# Mutating an antibody Fv against a colicin D immunity domain protein

The target is a colicin D immunity protein domain-containing protein from Saprospira grandis, and the sequence used may be a single domain of it. The site is mostly helical and mixes acidic side chains with hydrophobic ones. All structures and binding effects described here are computed predictions, not measurements.

Target sequence: MLKKIATDINRLADMIWGEDYYDETEIDEFATAIDVDLGLYQLDSRKRYDPELEELRLKFIKILADWESIR

Starting Fv: VH: EVQLVESGGGLVQPGGSLRLSCATSGYITDEGSMHWMRQAPGKGLEWVAGIYLDDGSTSYADSVKGRFTISVDKSKNTLYLQMNSLRAEDTAVYYCARSPYTRTKPPPQVFQVWGQGTLVTVSS VL: DIQMTQSPSSLSASVGDRVTITCRASQDISKYLNWYQQKPGKAPKLLIYYADYLNSGVPSRFSGSGSGTDYTLTISSLQPEDFATYYCQQGYSSTSTFGAGTKVEIK

Binder residues carry H: for the heavy chain or L: for the light chain, and target residues have no prefix. Numbering is sequential along each chain.

At the start, CDR-H3 lies along the target from D35 to D44 and also reaches I61. The light chain covers E29, T32, A33, V36, D37 and L40, while CDR-H1 meets R48 and R57. Each variant is made from, and compared with, the template, meaning the best design so far.

## L:Y50D

Swapping in L:Y50D is predicted to leave the Fv a far weaker binder. The CDR-L2 tyrosine rests against E29, T32 and A33, whereas the aspartate variant has no reliable bound structure. Aspartate probably covers too little of this surface and brings a negative charge close to E29. The template stays.

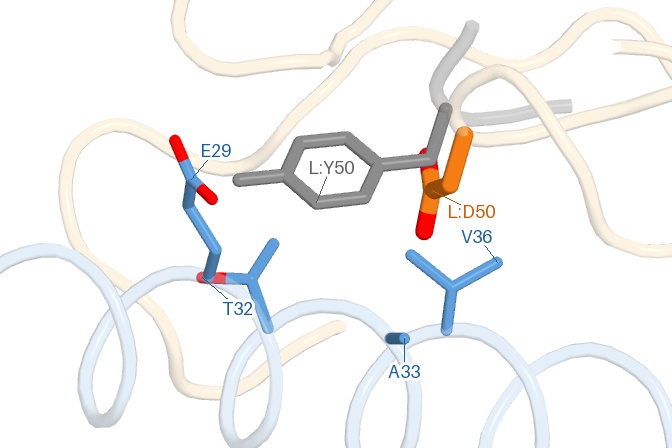
L:Y50D near E29, T32, A33 and V36, with the old side chain in gray, the new one in orange and target residues in blue. Only one of the repeated predictions is pictured each time, with dashes for its possible hydrogen bonds; a bond that most other predictions lack is treated as absent in the text.

## L:S30R

When L:S30R is applied, predicted binding stays about the same. Neither serine nor arginine makes a lasting target contact from this CDR-L1 position, so the added positive charge seems to find no partner. The mutation is not kept.

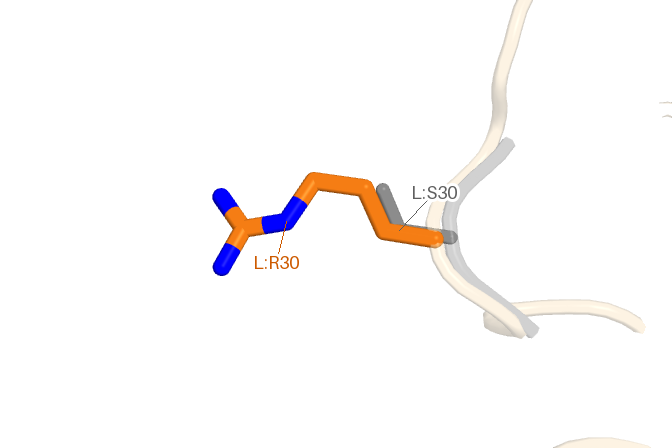
L:S30R, with no target residue near enough to be drawn.

## H:P100G + L:Y50V

What H:P100G + L:Y50V produces is far weaker predicted binding. In the template, the CDR-H3 proline sits against G39, L40 and L43, and L:Y50 covers E29, T32 and A33. The variant cannot be placed on the target with confidence. Glycine may loosen the loop, and short, branched valine may fail to reach the helix, but their effects cannot be separated. Both are dropped.

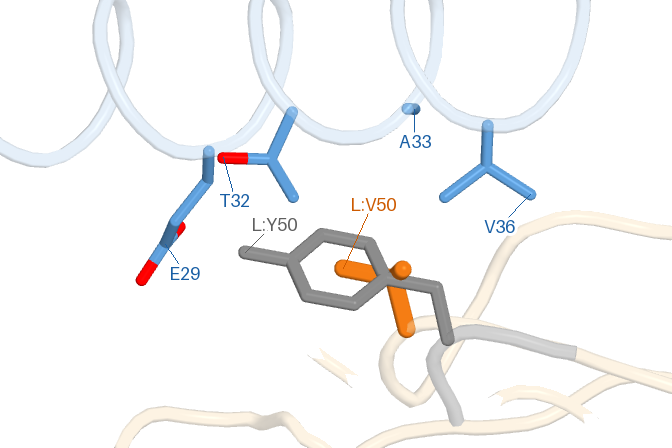
L:Y50V with target residues E29, T32, A33 and V36.

## L:Y50R + L:Y53F

Swapping in L:Y50R + L:Y53F is expected to weaken binding greatly. Both original CDR-L2 tyrosines touch A33, with L:Y50 also meeting E29 and T32, and no dependable complex emerges once they are replaced. One mutation adds a charge and the other only removes a hydroxyl, though this variant alone cannot apportion the loss. The template is unchanged.

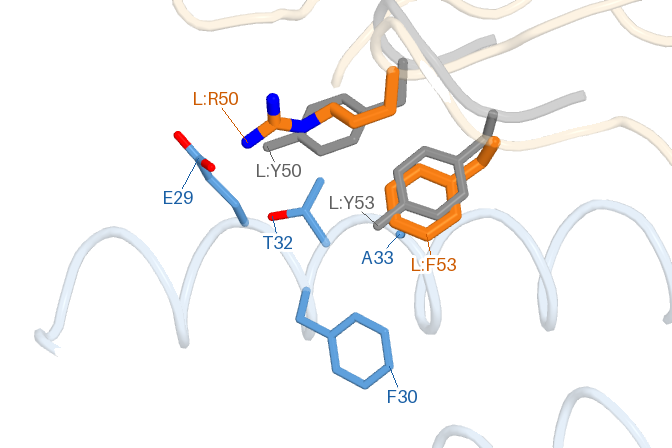
L:Y50R + L:Y53F with target residues E29, F30, T32 and A33.

## H:T104D

When H:T104D is applied, the modelled interaction weakens. The CDR-H3 threonine hydrogen-bonds to D35 through both backbone and side chain, while the aspartate variant has no trustworthy binding arrangement. Repulsion between the new carboxylate and D35 is a likely cause. Threonine stays.

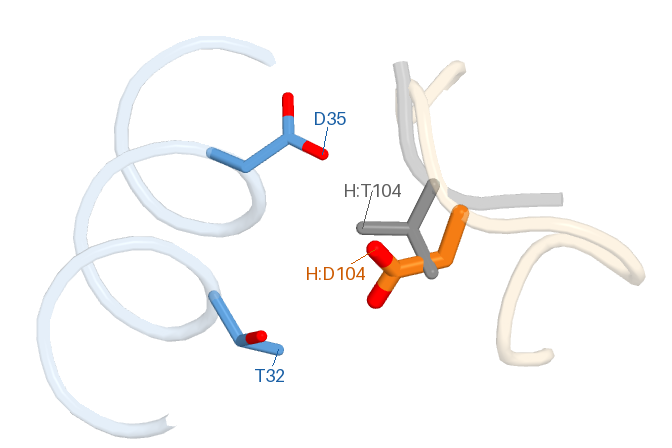
H:T104D beside target residues T32 and D35.

## H:Y27W

What H:Y27W produces is essentially unaltered predicted binding. In CDR-H1, tryptophan lies against R48 as tyrosine does. Either aromatic face can suit an arginine, and the larger ring finds no further partner. The template keeps tyrosine.

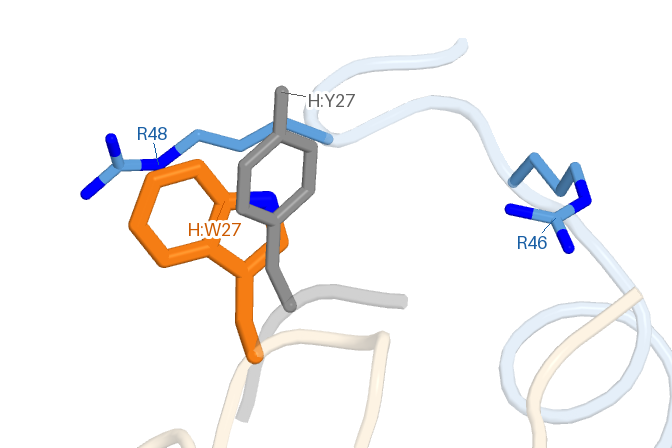
H:Y27W near target residues R46 and R48.

## L:Y50R

Swapping in L:Y50R alone is predicted to make the Fv a much weaker binder. The tyrosine's packing on E29, T32 and A33 again gives way to an uncertain complex, so arginine is enough to cause a large loss without L:Y53F. Although E29 is nearby, the position seems to need an uncharged group against T32 and A33 more than a salt-bridge partner. The mutation is discarded.

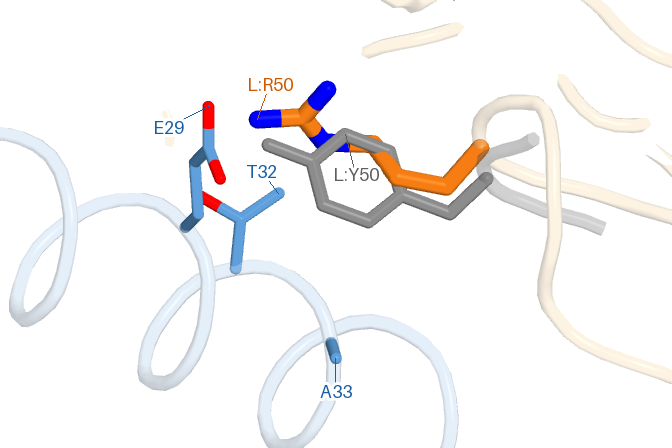
L:Y50R with target residues E29, T32 and A33.

## H:R103I + L:Y53R

When H:R103I + L:Y53R is applied, predicted binding strengthens. In CDR-H3, isoleucine retains the arginine's backbone hydrogen bond to D35 and its contact with I61, and adds F60. A nonpolar side chain is a natural match for these two hydrophobic residues.

In CDR-L2, the new arginine still touches A33 and forms salt bridges with D8 and D37 that tyrosine cannot make. It also comes close to the like-charged K4, a possible cost. Either mutation or both could account for the gain, and the pair becomes the new template.

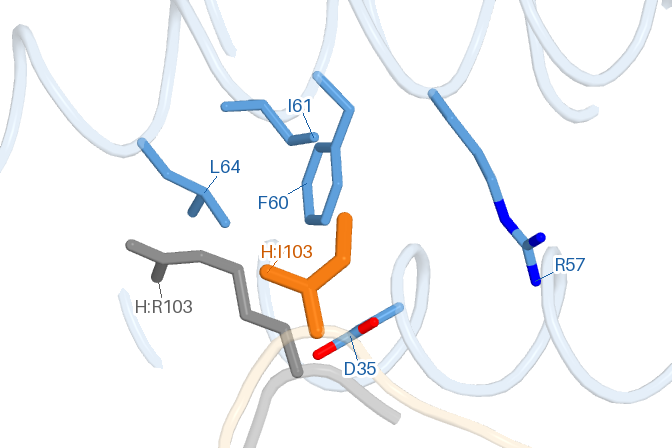
H:R103I among target residues D35, R57, F60, I61 and L64.

## H:T104Y

What H:T104Y produces is about the same computed affinity. Tyrosine keeps the backbone hydrogen bond to D35, gives up the side-chain one, and lies against A31, T32, D35 and L64. The wider packing may simply offset the lost bond. The template retains threonine.

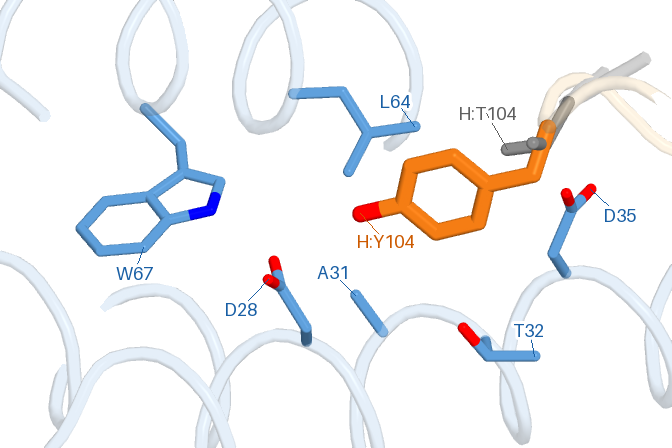
H:T104Y with target residues D28, A31, T32, D35, L64 and W67.

## H:Y27F + H:S99Q

Swapping in H:Y27F + H:S99Q is predicted to leave a far weaker binder. Phenylalanine still rests on R48, and glutamine in CDR-H3 only grazes L43, as serine does. Elsewhere, H:P108 gains contact with V36 and H:Q112 gains a hydrogen bond to D44. These contacts do not explain the loss, and neither mutation is isolated. Both are left out.

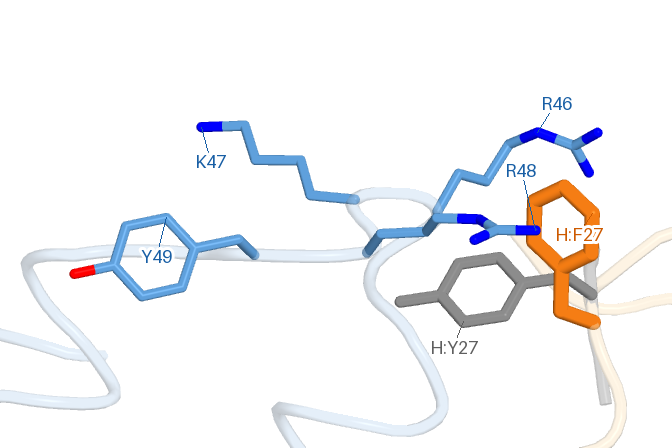
H:Y27F near target residues R46, K47, R48 and Y49.

## H:Y27F + H:Q112W

When H:Y27F + H:Q112W is applied, binding is expected to weaken. Here phenylalanine makes only marginal contact with R48. In the current template, H:Q112 of CDR-H3 touches L40 and L43 and hydrogen-bonds to the L40 backbone. Tryptophan packs against L40, L43 and D44 but lacks that bond. The loss could come from either position, and the template stands.

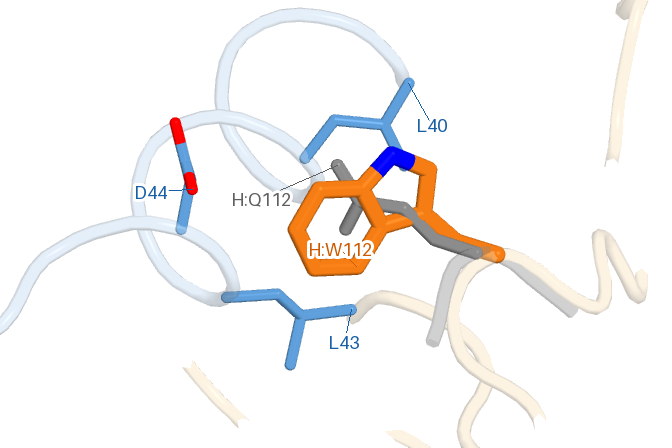
H:Q112W with target residues L40, L43 and D44.

## H:S99A

What H:S99A produces is no clear change in predicted binding. Serine and alanine both just brush L43, which suggests that the hydroxyl contributes little. The mutation is not carried forward.

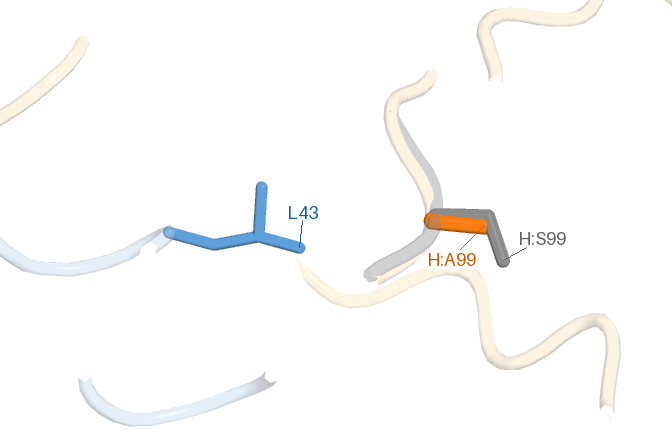
H:S99A near target residue L43.

## L:Y50M

Swapping in L:Y50M is predicted to make the Fv a stronger binder. Methionine gives up the tyrosine's contact with E29, keeps T32 and A33, and reaches V36. Its flexible, nonpolar chain plausibly fits this patch better than the ring does, without the charge of aspartate or arginine or the short reach of valine.

Other contacts shift too: H:P108 settles against T32 and V36, L:R53 packs against D37, and H:E31 loses its salt bridge to R57. This variant becomes the template.

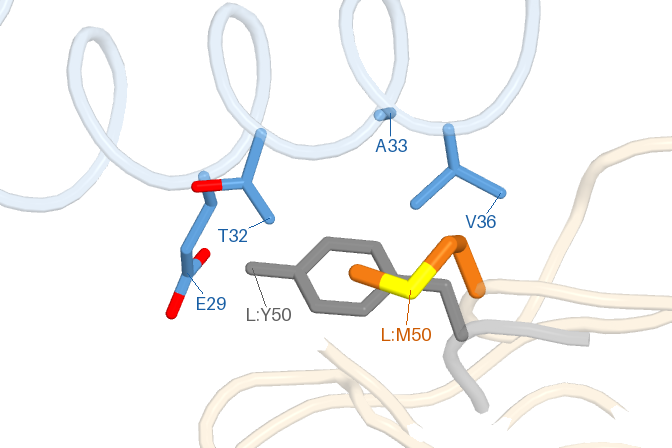
L:Y50M with target residues E29, T32, A33 and V36.

## H:R98Q

When H:R98Q is applied, modelled binding holds roughly steady. Glutamine at the base of CDR-H3 lies against L43 as arginine does, so that contact appears not to need a charge. H:V113 gains a contact with L43, while H:E31 loses a hydrogen bond to Q42. Arginine is retained.

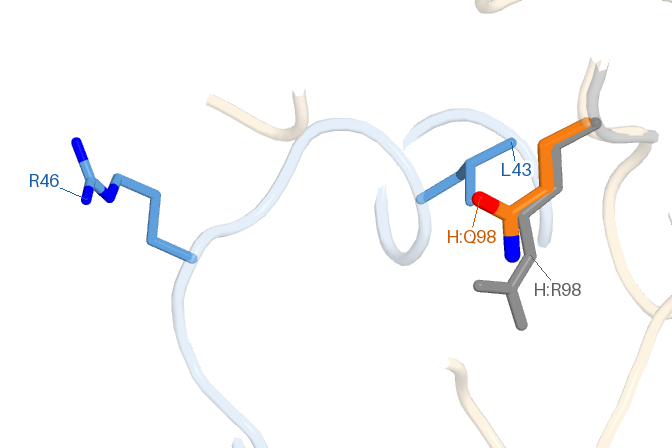
H:R98Q near target residues L43 and R46.

## H:Q112Y

What H:Q112Y produces is tighter predicted binding. In this template, glutamine touches L40 and L43 and hydrogen-bonds to D44. Tyrosine preserves all of this and also packs against D44. A ring that covers the leucines while its hydroxyl serves the carboxylate probably suits this mixed surface. Tryptophan makes similar packing without the hydrogen bond, although its pairing with H:Y27F clouds the comparison. H:Q112Y joins the template.

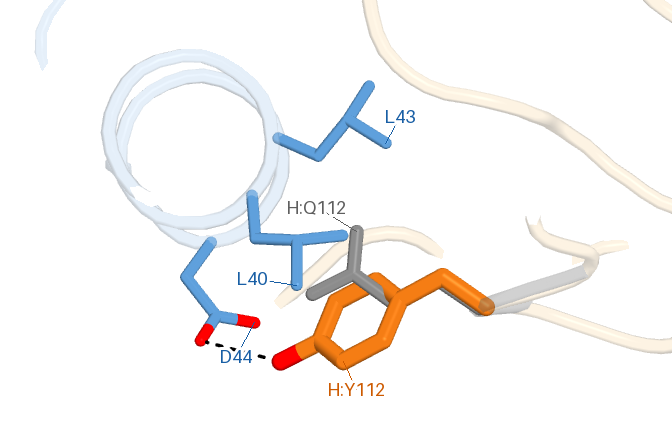
H:Q112Y with target residues L40, L43 and D44.

## H:T102N

Swapping in H:T102N is expected to leave a weaker binder. The CDR-H3 threonine packs against D35 and V36, whereas asparagine keeps only D35. Threonine's methyl group likely suits the valine better than a polar amide does. A new contact between H:T104 and T32 does not appear to compensate, and the template stays.

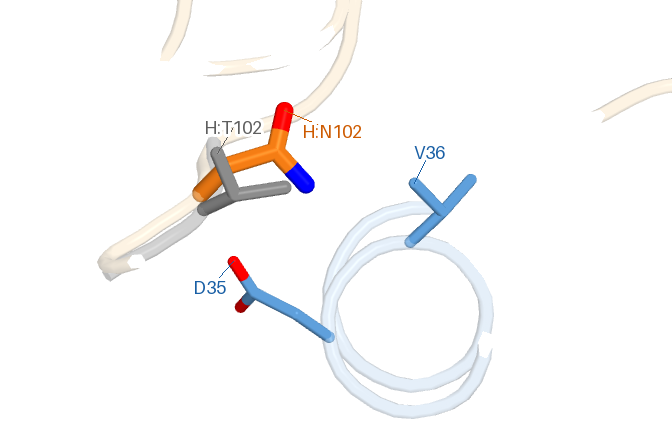
H:T102N beside target residues D35 and V36.

## H:T104Y on the updated template

When H:T104Y is applied to the template that now includes L:Y50M + H:Q112Y, predicted binding is again about the same. Tyrosine keeps the backbone bond and packing with D35 and adds A31, T32 and L64. It trades threonine's side-chain hydrogen bond to D35 for one to D28. The larger footprint brings no clear advantage, so threonine remains.

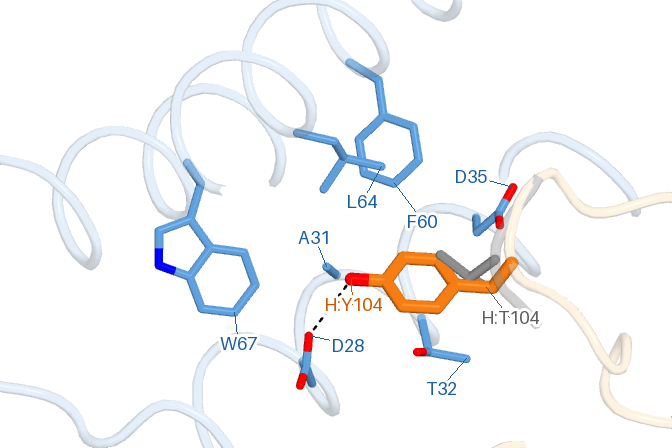
H:T104Y with target residues D28, A31, T32, D35, F60, L64 and W67.

## The final design

The best design carries H:R103I + H:Q112Y + L:Y50M + L:Y53R. It is predicted to bind far better than the starting Fv, and its interface is modelled with confidence.

Final Fv: VH: EVQLVESGGGLVQPGGSLRLSCATSGYITDEGSMHWMRQAPGKGLEWVAGIYLDDGSTSYADSVKGRFTISVDKSKNTLYLQMNSLRAEDTAVYYCARSPYTITKPPPQVFYVWGQGTLVTVSS VL: DIQMTQSPSSLSASVGDRVTITCRASQDISKYLNWYQQKPGKAPKLLIYMADRLNSGVPSRFSGSGSGTDYTLTISSLQPEDFATYYCQQGYSSTSTFGAGTKVEIK

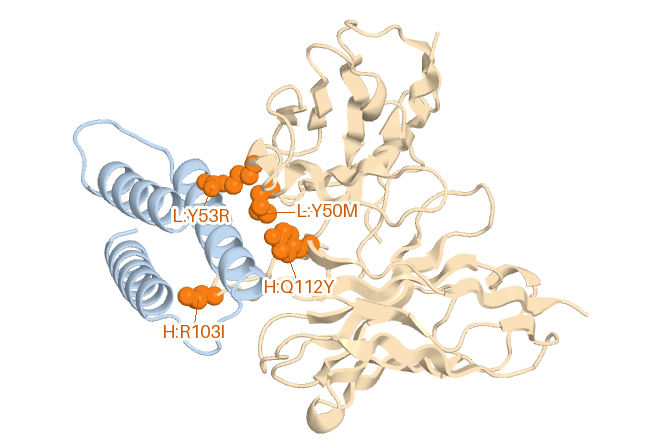
The whole final complex, with the target in pale blue, the binder in pale orange and side chains that differ from the start as orange spheres.

## What this target wants from a binder

The predictions favor CDR-H3 and CDR-L2 working together along the stretch from T32 to D44. The patch formed by T32, A33 and V36 prefers an uncharged side chain with some reach at L:50, and methionine does best among those tried. Threonine at H:102 and proline at H:108 also cover V36. Around L40, L43 and D44, the favored residue is H:Y112, which combines ring packing with a hydrogen bond, alongside H:P100 on G39 and the two leucines.

D35 takes backbone hydrogen bonds from H:103 and H:104, and the latter accepts threonine or tyrosine. The predictions also favor isoleucine at H:103 against F60 and I61 together with arginine at L:53 between D8 and D37, though only as a pair. L:K31, L:Y32 and L:Y49 maintain contacts with E29, T32 and D37 respectively, but are never varied.

The predictions argue against aspartate or arginine at L:50, aspartate at H:104 and asparagine at H:102. They also disfavor H:P100G + L:Y50V and both combinations containing H:Y27F, without identifying the responsible mutation. L:S30R, H:Y27W, H:R98Q and H:S99A make little computed difference. Overall, the models favor nonpolar cover for the exposed hydrophobic residues, with hydrogen-bond donors or positive charge placed where they can reach a carboxylate without displacing that cover.